# Designing a nanobody against FAD assembly factor SdhE

The target is SdhE from Alphaproteobacteria: MTGNNPQVETEEPIENWRKRLTFRAWHRGTREMDLLMGSFAEKYIGGFDRTDLAFFEEILMNNDPDVYDWISGRKEPSAEISSKVLDLLLAHRFVEGGK

The starting nanobody, numbered sequentially along its chain: QVQLVESGGGSVQAGGSLRLSCAASGNIRSFHAVGWFRQAPGKEREGVAALFLLLLITYYADSVKGRFTVSLDNAKNTVYLQMNSLKPEDTALYYCAATDELIDADEIIEEDYDYWGQGTQVTVSA

Backbone model:
């Protein structure tokens, strides 16, 4: 029993995971992807459980050109990336004014 | 292949207005960005204005801010450049250009654009 070594045996606290993914969403590297992904995270991430966060993290690990192609409808996502979180992202609409 | 065709160029006196059109043969919304560039005689081609089509964000070179406006007419599959308060230094060959690659909306860089029109001449007399 090793309750004093959390990085080996404990999961990241969910709020730290939410903050880390929200930061990743806002820092995609182009203004449009920052705004779209960041506003998505701001809207939905507080309601994500750990399963949802894992799906969102997987999406964020893809290159922005691929994610852009999915959002714009130019390509269909593969079965491996499909999830309820991706469905929410594909339906997400950025609202002018920072939202 | 999608083709871009500019129109609306011509001669105008300083202070006047012109509207340039960039018509696409295919779906213009399939591009990530449509940009306007210009080249004056003896000078390098420079970016003027761009429309980034994911979020419909616009960007303008400092030299044209407040005078030029880029817009999209979805029904006509056409991007416009409205040029007001024209100056002699706006005299140039104006090109419409597009890319289907994701690029940053905070800049207008010629090398980012893969599809180009033939250009339309704008001449502004003093």
């Amino acid at each position: 029993m090793t309750g004093n070594n959390p990085q080996v045996e404990t999961e990241e606290p969910i709020e730290n995971w939410r903050k880390r993914l929200t930061f990743r969403a806002w820092h995609r590297g182009t203004r449009e992807m920052d705004l779209l992904m960041g506003s998505f995270a701001e809207k939905y991430i507080g309601g994500f459980d750990r399963t949802d966060l894992a799906f969102f993290e997987e999406i964020l690990m893809n290159n922005d050109p691929d994610v852009y192609d999915w959002i714009s409808g130019r390509k269909e996502p593969s079965a491996e990336i499909s999830s309820k979180v991706l469905d929410l992202l594909l339906a997400h609409r950025f609202v002018e004014g920072g939202k | 292949q999608v083709q871009l065709v500019e129109s609306g160029g011509g001669s105008v006196q300083a202070g006047g207005s012109l509207r340039l059109s960039c018509a696409a043969s295919g779906n213009i919304r399939s591009f990530h960005a449509v940009g306007w560039f210009r080249q004056a005689p003896g000078k390098e081609r420079e970016g003027v204005a761009a429309l980034f089509l994911l979020l419909l964000i616009t960007y303008y070179a400092d030299s044209v801010k407040g005078r030029f406006t880029v817009s999209l007419d979805n029904a006509k599959n056409t991007v416009y450049l409205q040029m007001n308060s024209l100056k002699p230094e706006d005299t140039a060959l104006y090109y419409c250009a597009a890319t289907d690659e994701l690029i940053d909306a905070d800049e207008i860089i010629e090398e980012d654009y893969d599809y180009w029109g033939q250009g339309t001449q704008v001449t502004v007399s003093a």

All structures and binding effects here are computed, not measured.

## F31M/L54Y

Does F31M/L54Y make the nanobody a better predicted binder? No, a much worse one. In the reference (the best design so far), F31 in CDR1 grazes target Y68. L54 in CDR2 packs against target E32 and Y68, and its backbone hydrogen-bonds to E32. The candidate has no reliable pose. Tyrosine may crowd the site, but the two swaps cannot be separated.

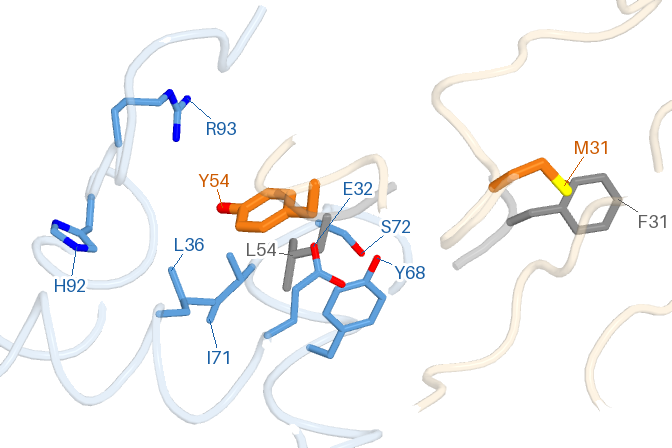
F31M/L54Y near target E32, Y68 and I71, with old side chains gray, new ones orange and target residues blue. Here and below, any dashes link polar atoms that lie close in one sampled model; the text goes by what most predictions agree on, which may be fewer bonds.

## L54A/L56I

If L54A/L56I is introduced, is binding predicted to drop? Yes, sharply, and no dependable pose remains. Binder L56 only brushes target E32 in the reference, so the likelier cost is alanine giving up L54's packing on E32 and Y68.

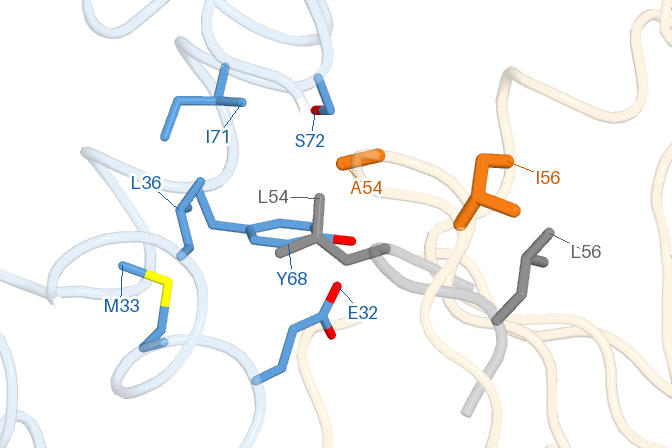
L54A/L56I beside target E32, L36 and Y68.

## L54H/L102Q

What does L54H/L102Q do to predicted affinity? It decreases greatly, and the placement becomes uncertain. In the reference, CDR3's L102 lies against target M33, D64, P65 and Y68. Both swaps put polar groups where leucines meet Y68, plausibly weakening hydrophobic packing.

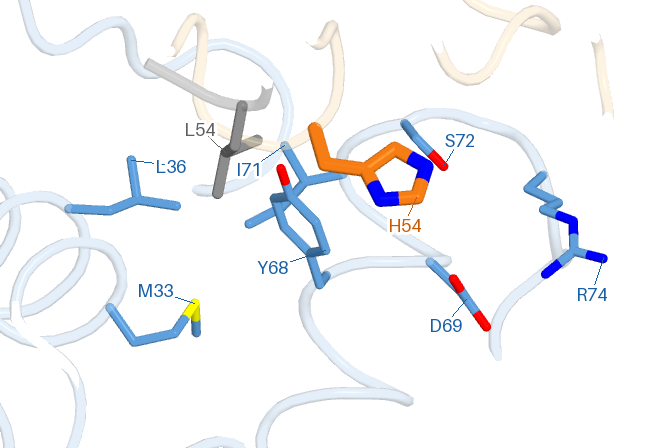
L54H beside target M33, Y68 and I71.

## F31E/D106L

With F31E/D106L, is modelled binding tightened or loosened? Loosened considerably, with no trustworthy pose. CDR3's D106 forms a salt bridge with target R31 in the reference, which leucine cannot do, while glutamate puts a charge where F31 skims target Y68. Either could hurt.

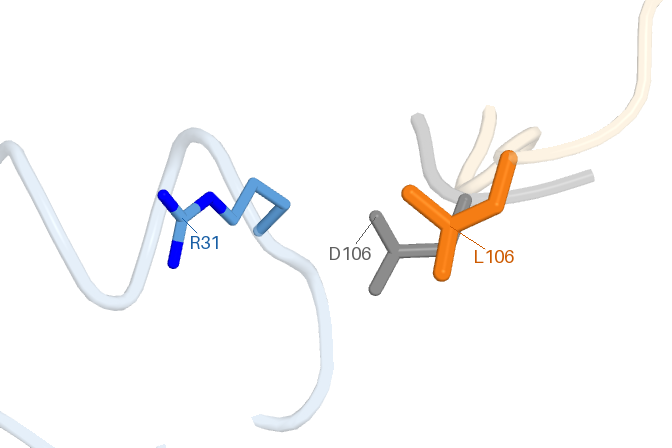
D106L beside target R31.

## I103P/D106P

How is predicted binding affected by I103P/D106P? Very negatively, and the pose is unresolved. Binder I103 has only a glancing contact with target T30 to lose, but D106 has its salt bridge to target R31. Two prolines also restrict the backbone and may distort CDR3.

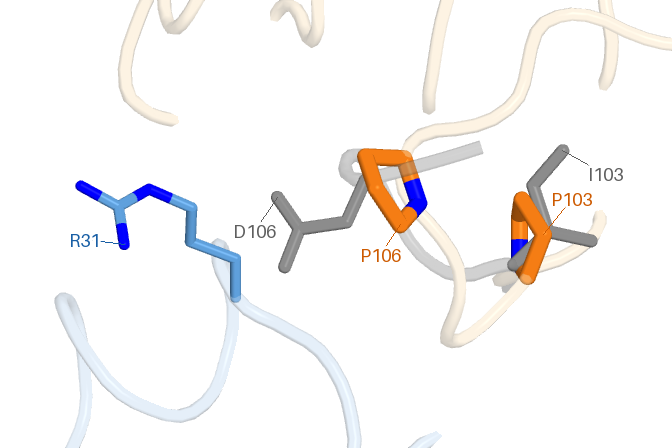
I103P/D106P near target R31.

## F52N/L56H

Does F52N/L56H improve the binder in the model? No, it makes it far worse, with no convincing pose. Both CDR2 residues scarcely reach target E32 in the reference, so direct contacts explain little. Their hydrophobic side chains may help shape the loop.

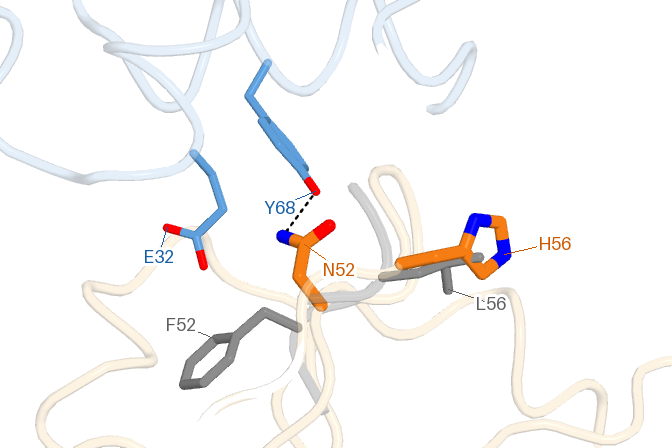
F52N/L56H near target E32 and Y68.

## L54I

Assuming L54I is made, is binding predicted to fall? Yes, it falls, and the pose becomes unreliable. Isoleucine is as large and hydrophobic as leucine but branches closer to the backbone. This single swap suggests that shape matters where L54 meets target E32 and Y68.

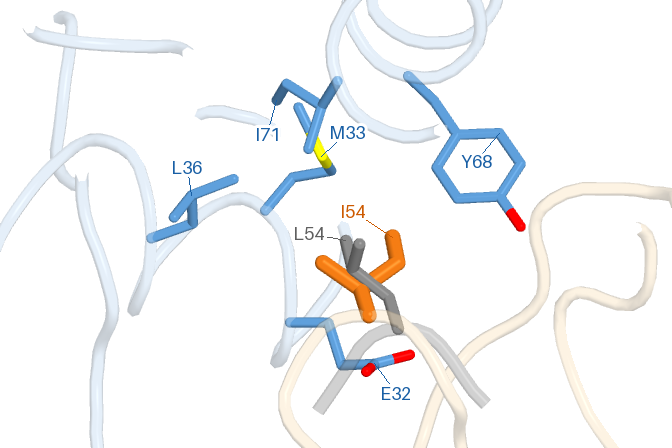
L54I among target E32, M33, L36 and Y68.

## L55G/D104S

What effect does L55G/D104S have on computed affinity? A large decrease, leaving no credible pose. In the reference, binder L55 packs on target E32, L35 and F94, with a backbone hydrogen bond to E32. Binder D104 rests on target T30 and hydrogen-bonds to the R31 backbone. Trimming both side chains probably removes support from two loops.

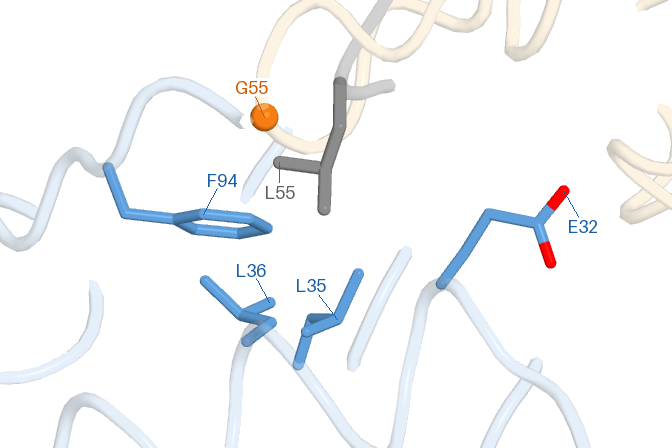
L55G facing target E32, L35, L36 and F94.

## S30Y/L55W

Does S30Y/L55W tighten or loosen predicted binding? It loosens it greatly, and the candidate cannot be placed with confidence. CDR1's S30 barely reaches target R74 in the reference, whereas L55 already sits against target L35 and F94. Tryptophan may be too bulky there, though the tyrosine could contribute.

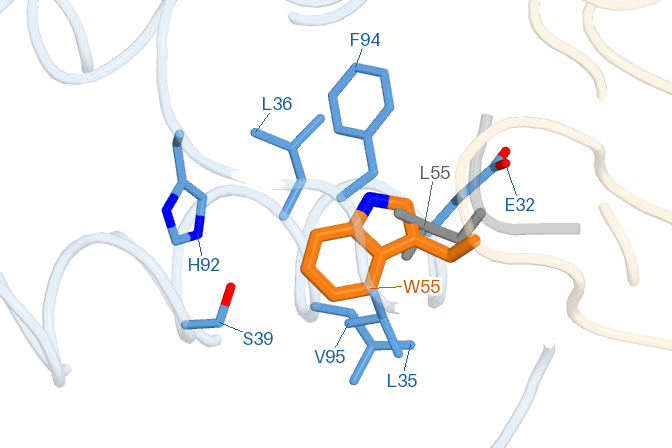
L55W near target E32, L35, L36 and F94.

## L55T

How does modelled binding respond to L55T? Positively, and this candidate becomes the reference. Threonine still packs on target E32 and F94, exchanges L35 for L36, hydrogen-bonds to E32 and gains a backbone-to-backbone hydrogen bond with target E96. Its hydroxyl and methyl groups seem to suit a spot that is part acidic, part hydrophobic.

Nearby, binder H32 switches its hydrogen bond from target E32 to D69, and L54 leaves E32 and gains packing on target S72.

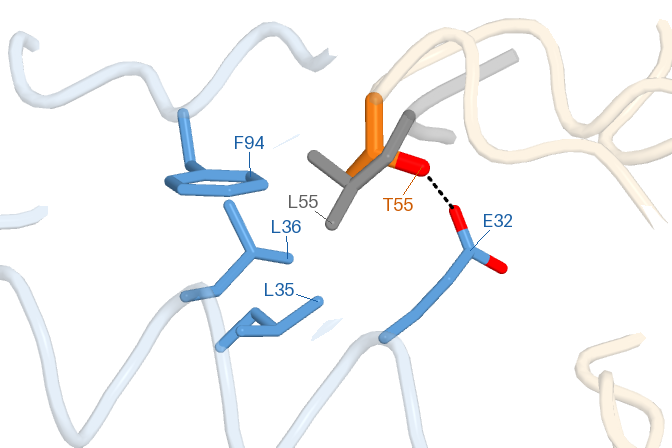
L55T beside target E32, L35, L36 and F94.

## F52Y/L56V

Does F52Y/L56V give a better predicted binder? No, a worse one. Binder position 52 packs on target E32, and position 56 on target V95, both before and after. The contacts do not explain the decline.

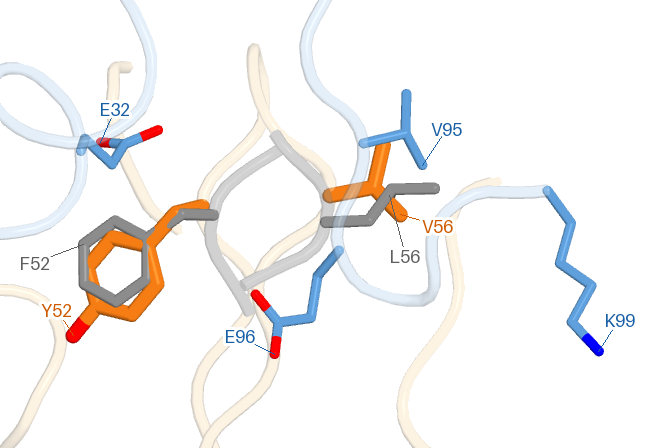
F52Y/L56V near target E32, V95 and E96.

## H32Y

If H32Y is introduced, is binding expected to drop? Yes, steeply. In CDR1, H32 packs on target Y68 and R74 and hydrogen-bonds to D69. Tyrosine keeps only Y68, and binder A105 loses contact with target R31. The larger ring may fit poorly and shift the nanobody.

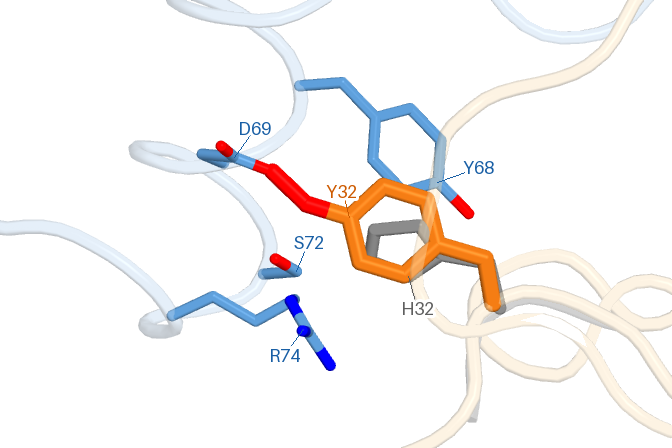
H32Y beside target Y68, D69 and R74.

## H32I/D104H

What happens to predicted affinity with H32I/D104H? It decreases greatly. Isoleucine keeps target Y68 but loses H32's contacts with D69 and R74. Binder D104 has no stable contact in this reference, whereas histidine hydrogen-bonds to the target G29 backbone. Binder Y59 also gains target R31. These additions apparently fail to compensate, and neither swap can be blamed alone.

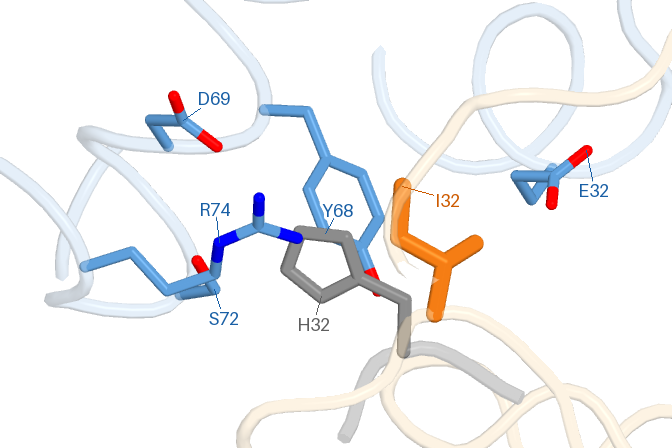
H32I near target E32, Y68, D69 and R74.

## I57L/L102F

With I57L/L102F, is computed binding tighter or looser? Tighter, so both swaps join the reference. In CDR2, L57 retains isoleucine's packing on target R31, E32, L35 and E96. F102 keeps target M33, D64, P65 and Y68 and adds T30, while binder D104 regains T30 and its hydrogen bond to the R31 backbone. The aromatic ring may fill this patch better, though its contribution is not isolated.

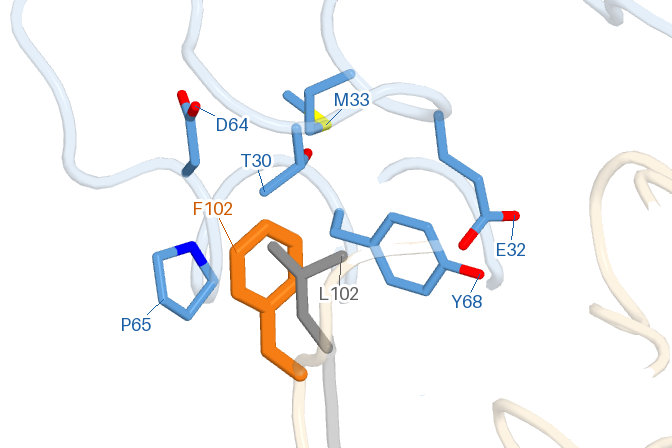
L102F among target T30, M33, D64, P65 and Y68.

## F52L

How is predicted binding affected by F52L? Hardly at all, and the reference stays. Leucine packs on target E32 just as phenylalanine does, so the ring seems dispensable. Gains and losses elsewhere appear to cancel: binder Y59 picks up target R31, for example, while L54 loses target S72.

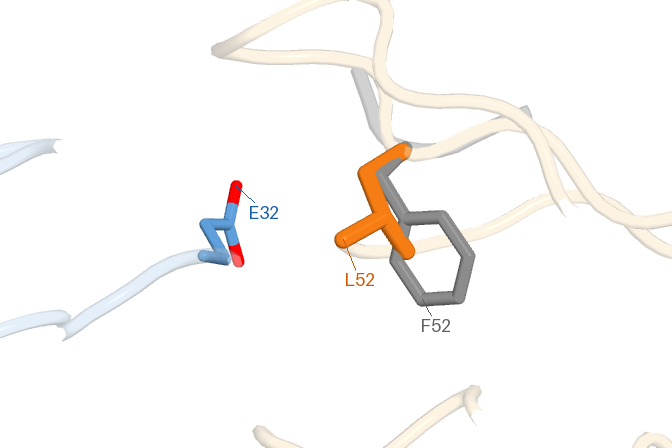
F52L beside target E32.

## L54M/L57R

Does L54M/L57R make a stronger binder in the model? No, a far weaker one, lacking a reliable pose. In the reference, L54 lies against target Y68, I71, S72 and R93, and L57 against R31, E32, L35 and E96. Methionine changes a shape that appears to matter, and arginine brings positive charge near target R31, despite the neighboring glutamates. Either may be responsible.

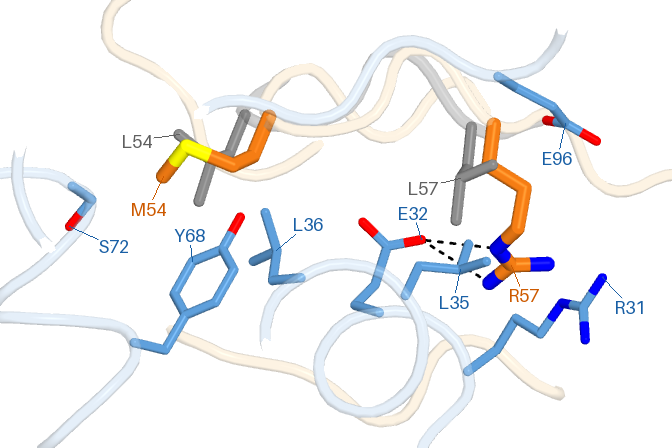
L54M/L57R near target R31, E32, Y68 and E96.

## D104I/D106G

Assuming D104I/D106G is made, is binding predicted to drop? Yes, heavily, and the pose is uncertain. Binder D104 touches target T30 and hydrogen-bonds to the R31 backbone in the reference, while D106 packs on R31. Removing two negative charges near this arginine may weaken attraction, and glycine may slacken CDR3.

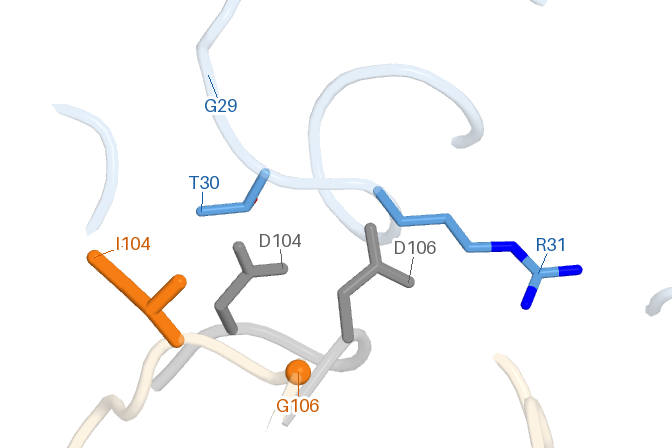
D104I/D106G near target G29, T30 and R31.

## H32V/F52L

What does H32V/F52L do to computed affinity? It increases, and both swaps are kept. Valine preserves packing on target Y68 and R74 but gives up histidine's hydrogen bonds to D69 and R74. L52 still packs on target E32. Binder T55 and Y59 gain contacts with target F94 and R31 respectively, while binder residues 104 to 106 lose theirs with R31.

Because F52L alone is neutral on the same reference, H32V probably supplies the gain, at least alongside L52. A compact side chain may fit better here than tyrosine or isoleucine, both of which lose R74.

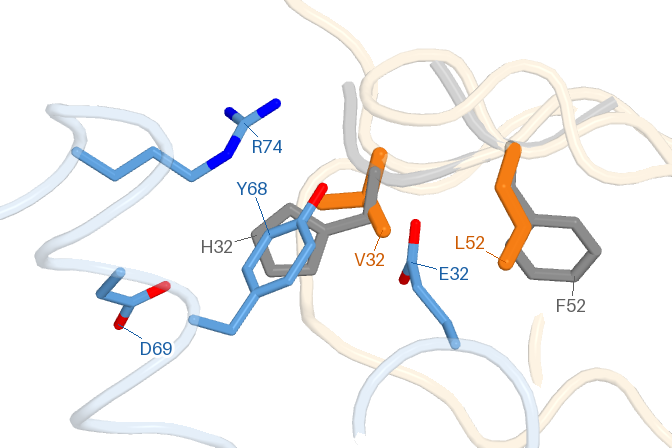
H32V/F52L near target E32, Y68, D69 and R74.

## The resulting design

The best design carries H32V/F52L/L55T/I57L/L102F. It is predicted to bind far better than the start, with a confidently modelled interface.

Its sequence: QVQLVESGGGSVQAGGSLRLSCAASGNIRSFVAVGWFRQAPGKEREGVAALLLLTLLTYYADSVKGRFTVSLDNAKNTVYLQMNSLKPEDTALYYCAATDEFIDADEIIEEDYDYWGQGTQVTVSA

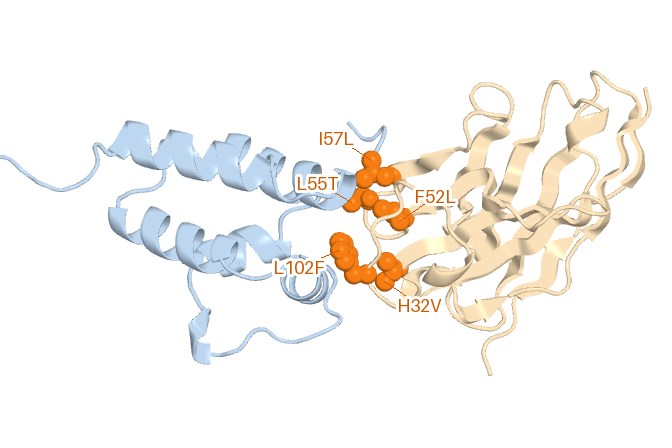
The final complex, with the target pale blue, the binder pale orange and side chains that differ from the start as orange spheres.

## What SdhE wants from a binder

The predictions favor well-fitted, mostly hydrophobic side chains around target Y68: compact valine at binder position 32, leucine at 54, and phenylalanine at 102, which also covers target M33, D64 and P65. Around target E32, they favor small, polar threonine at 55, which also meets L36, F94 and the E96 backbone. Leucine serves at 56 against target V95 and at 57 against R31 and L35, while 52 accepts leucine or phenylalanine. Backbone hydrogen bonds run from binder positions 30 and 31 to target R74, and from 58 to target R31.

The clearest swaps to avoid are L54I and H32Y, each predicted to weaken binding on its own. Evidence from paired swaps is less certain, but it argues against other replacements for L54, glycine or tryptophan at 55, and polar residues at 52, 56, 57 or 102. It also favors keeping the aspartates at 104 and 106, even though only D104 touches the target in the final model.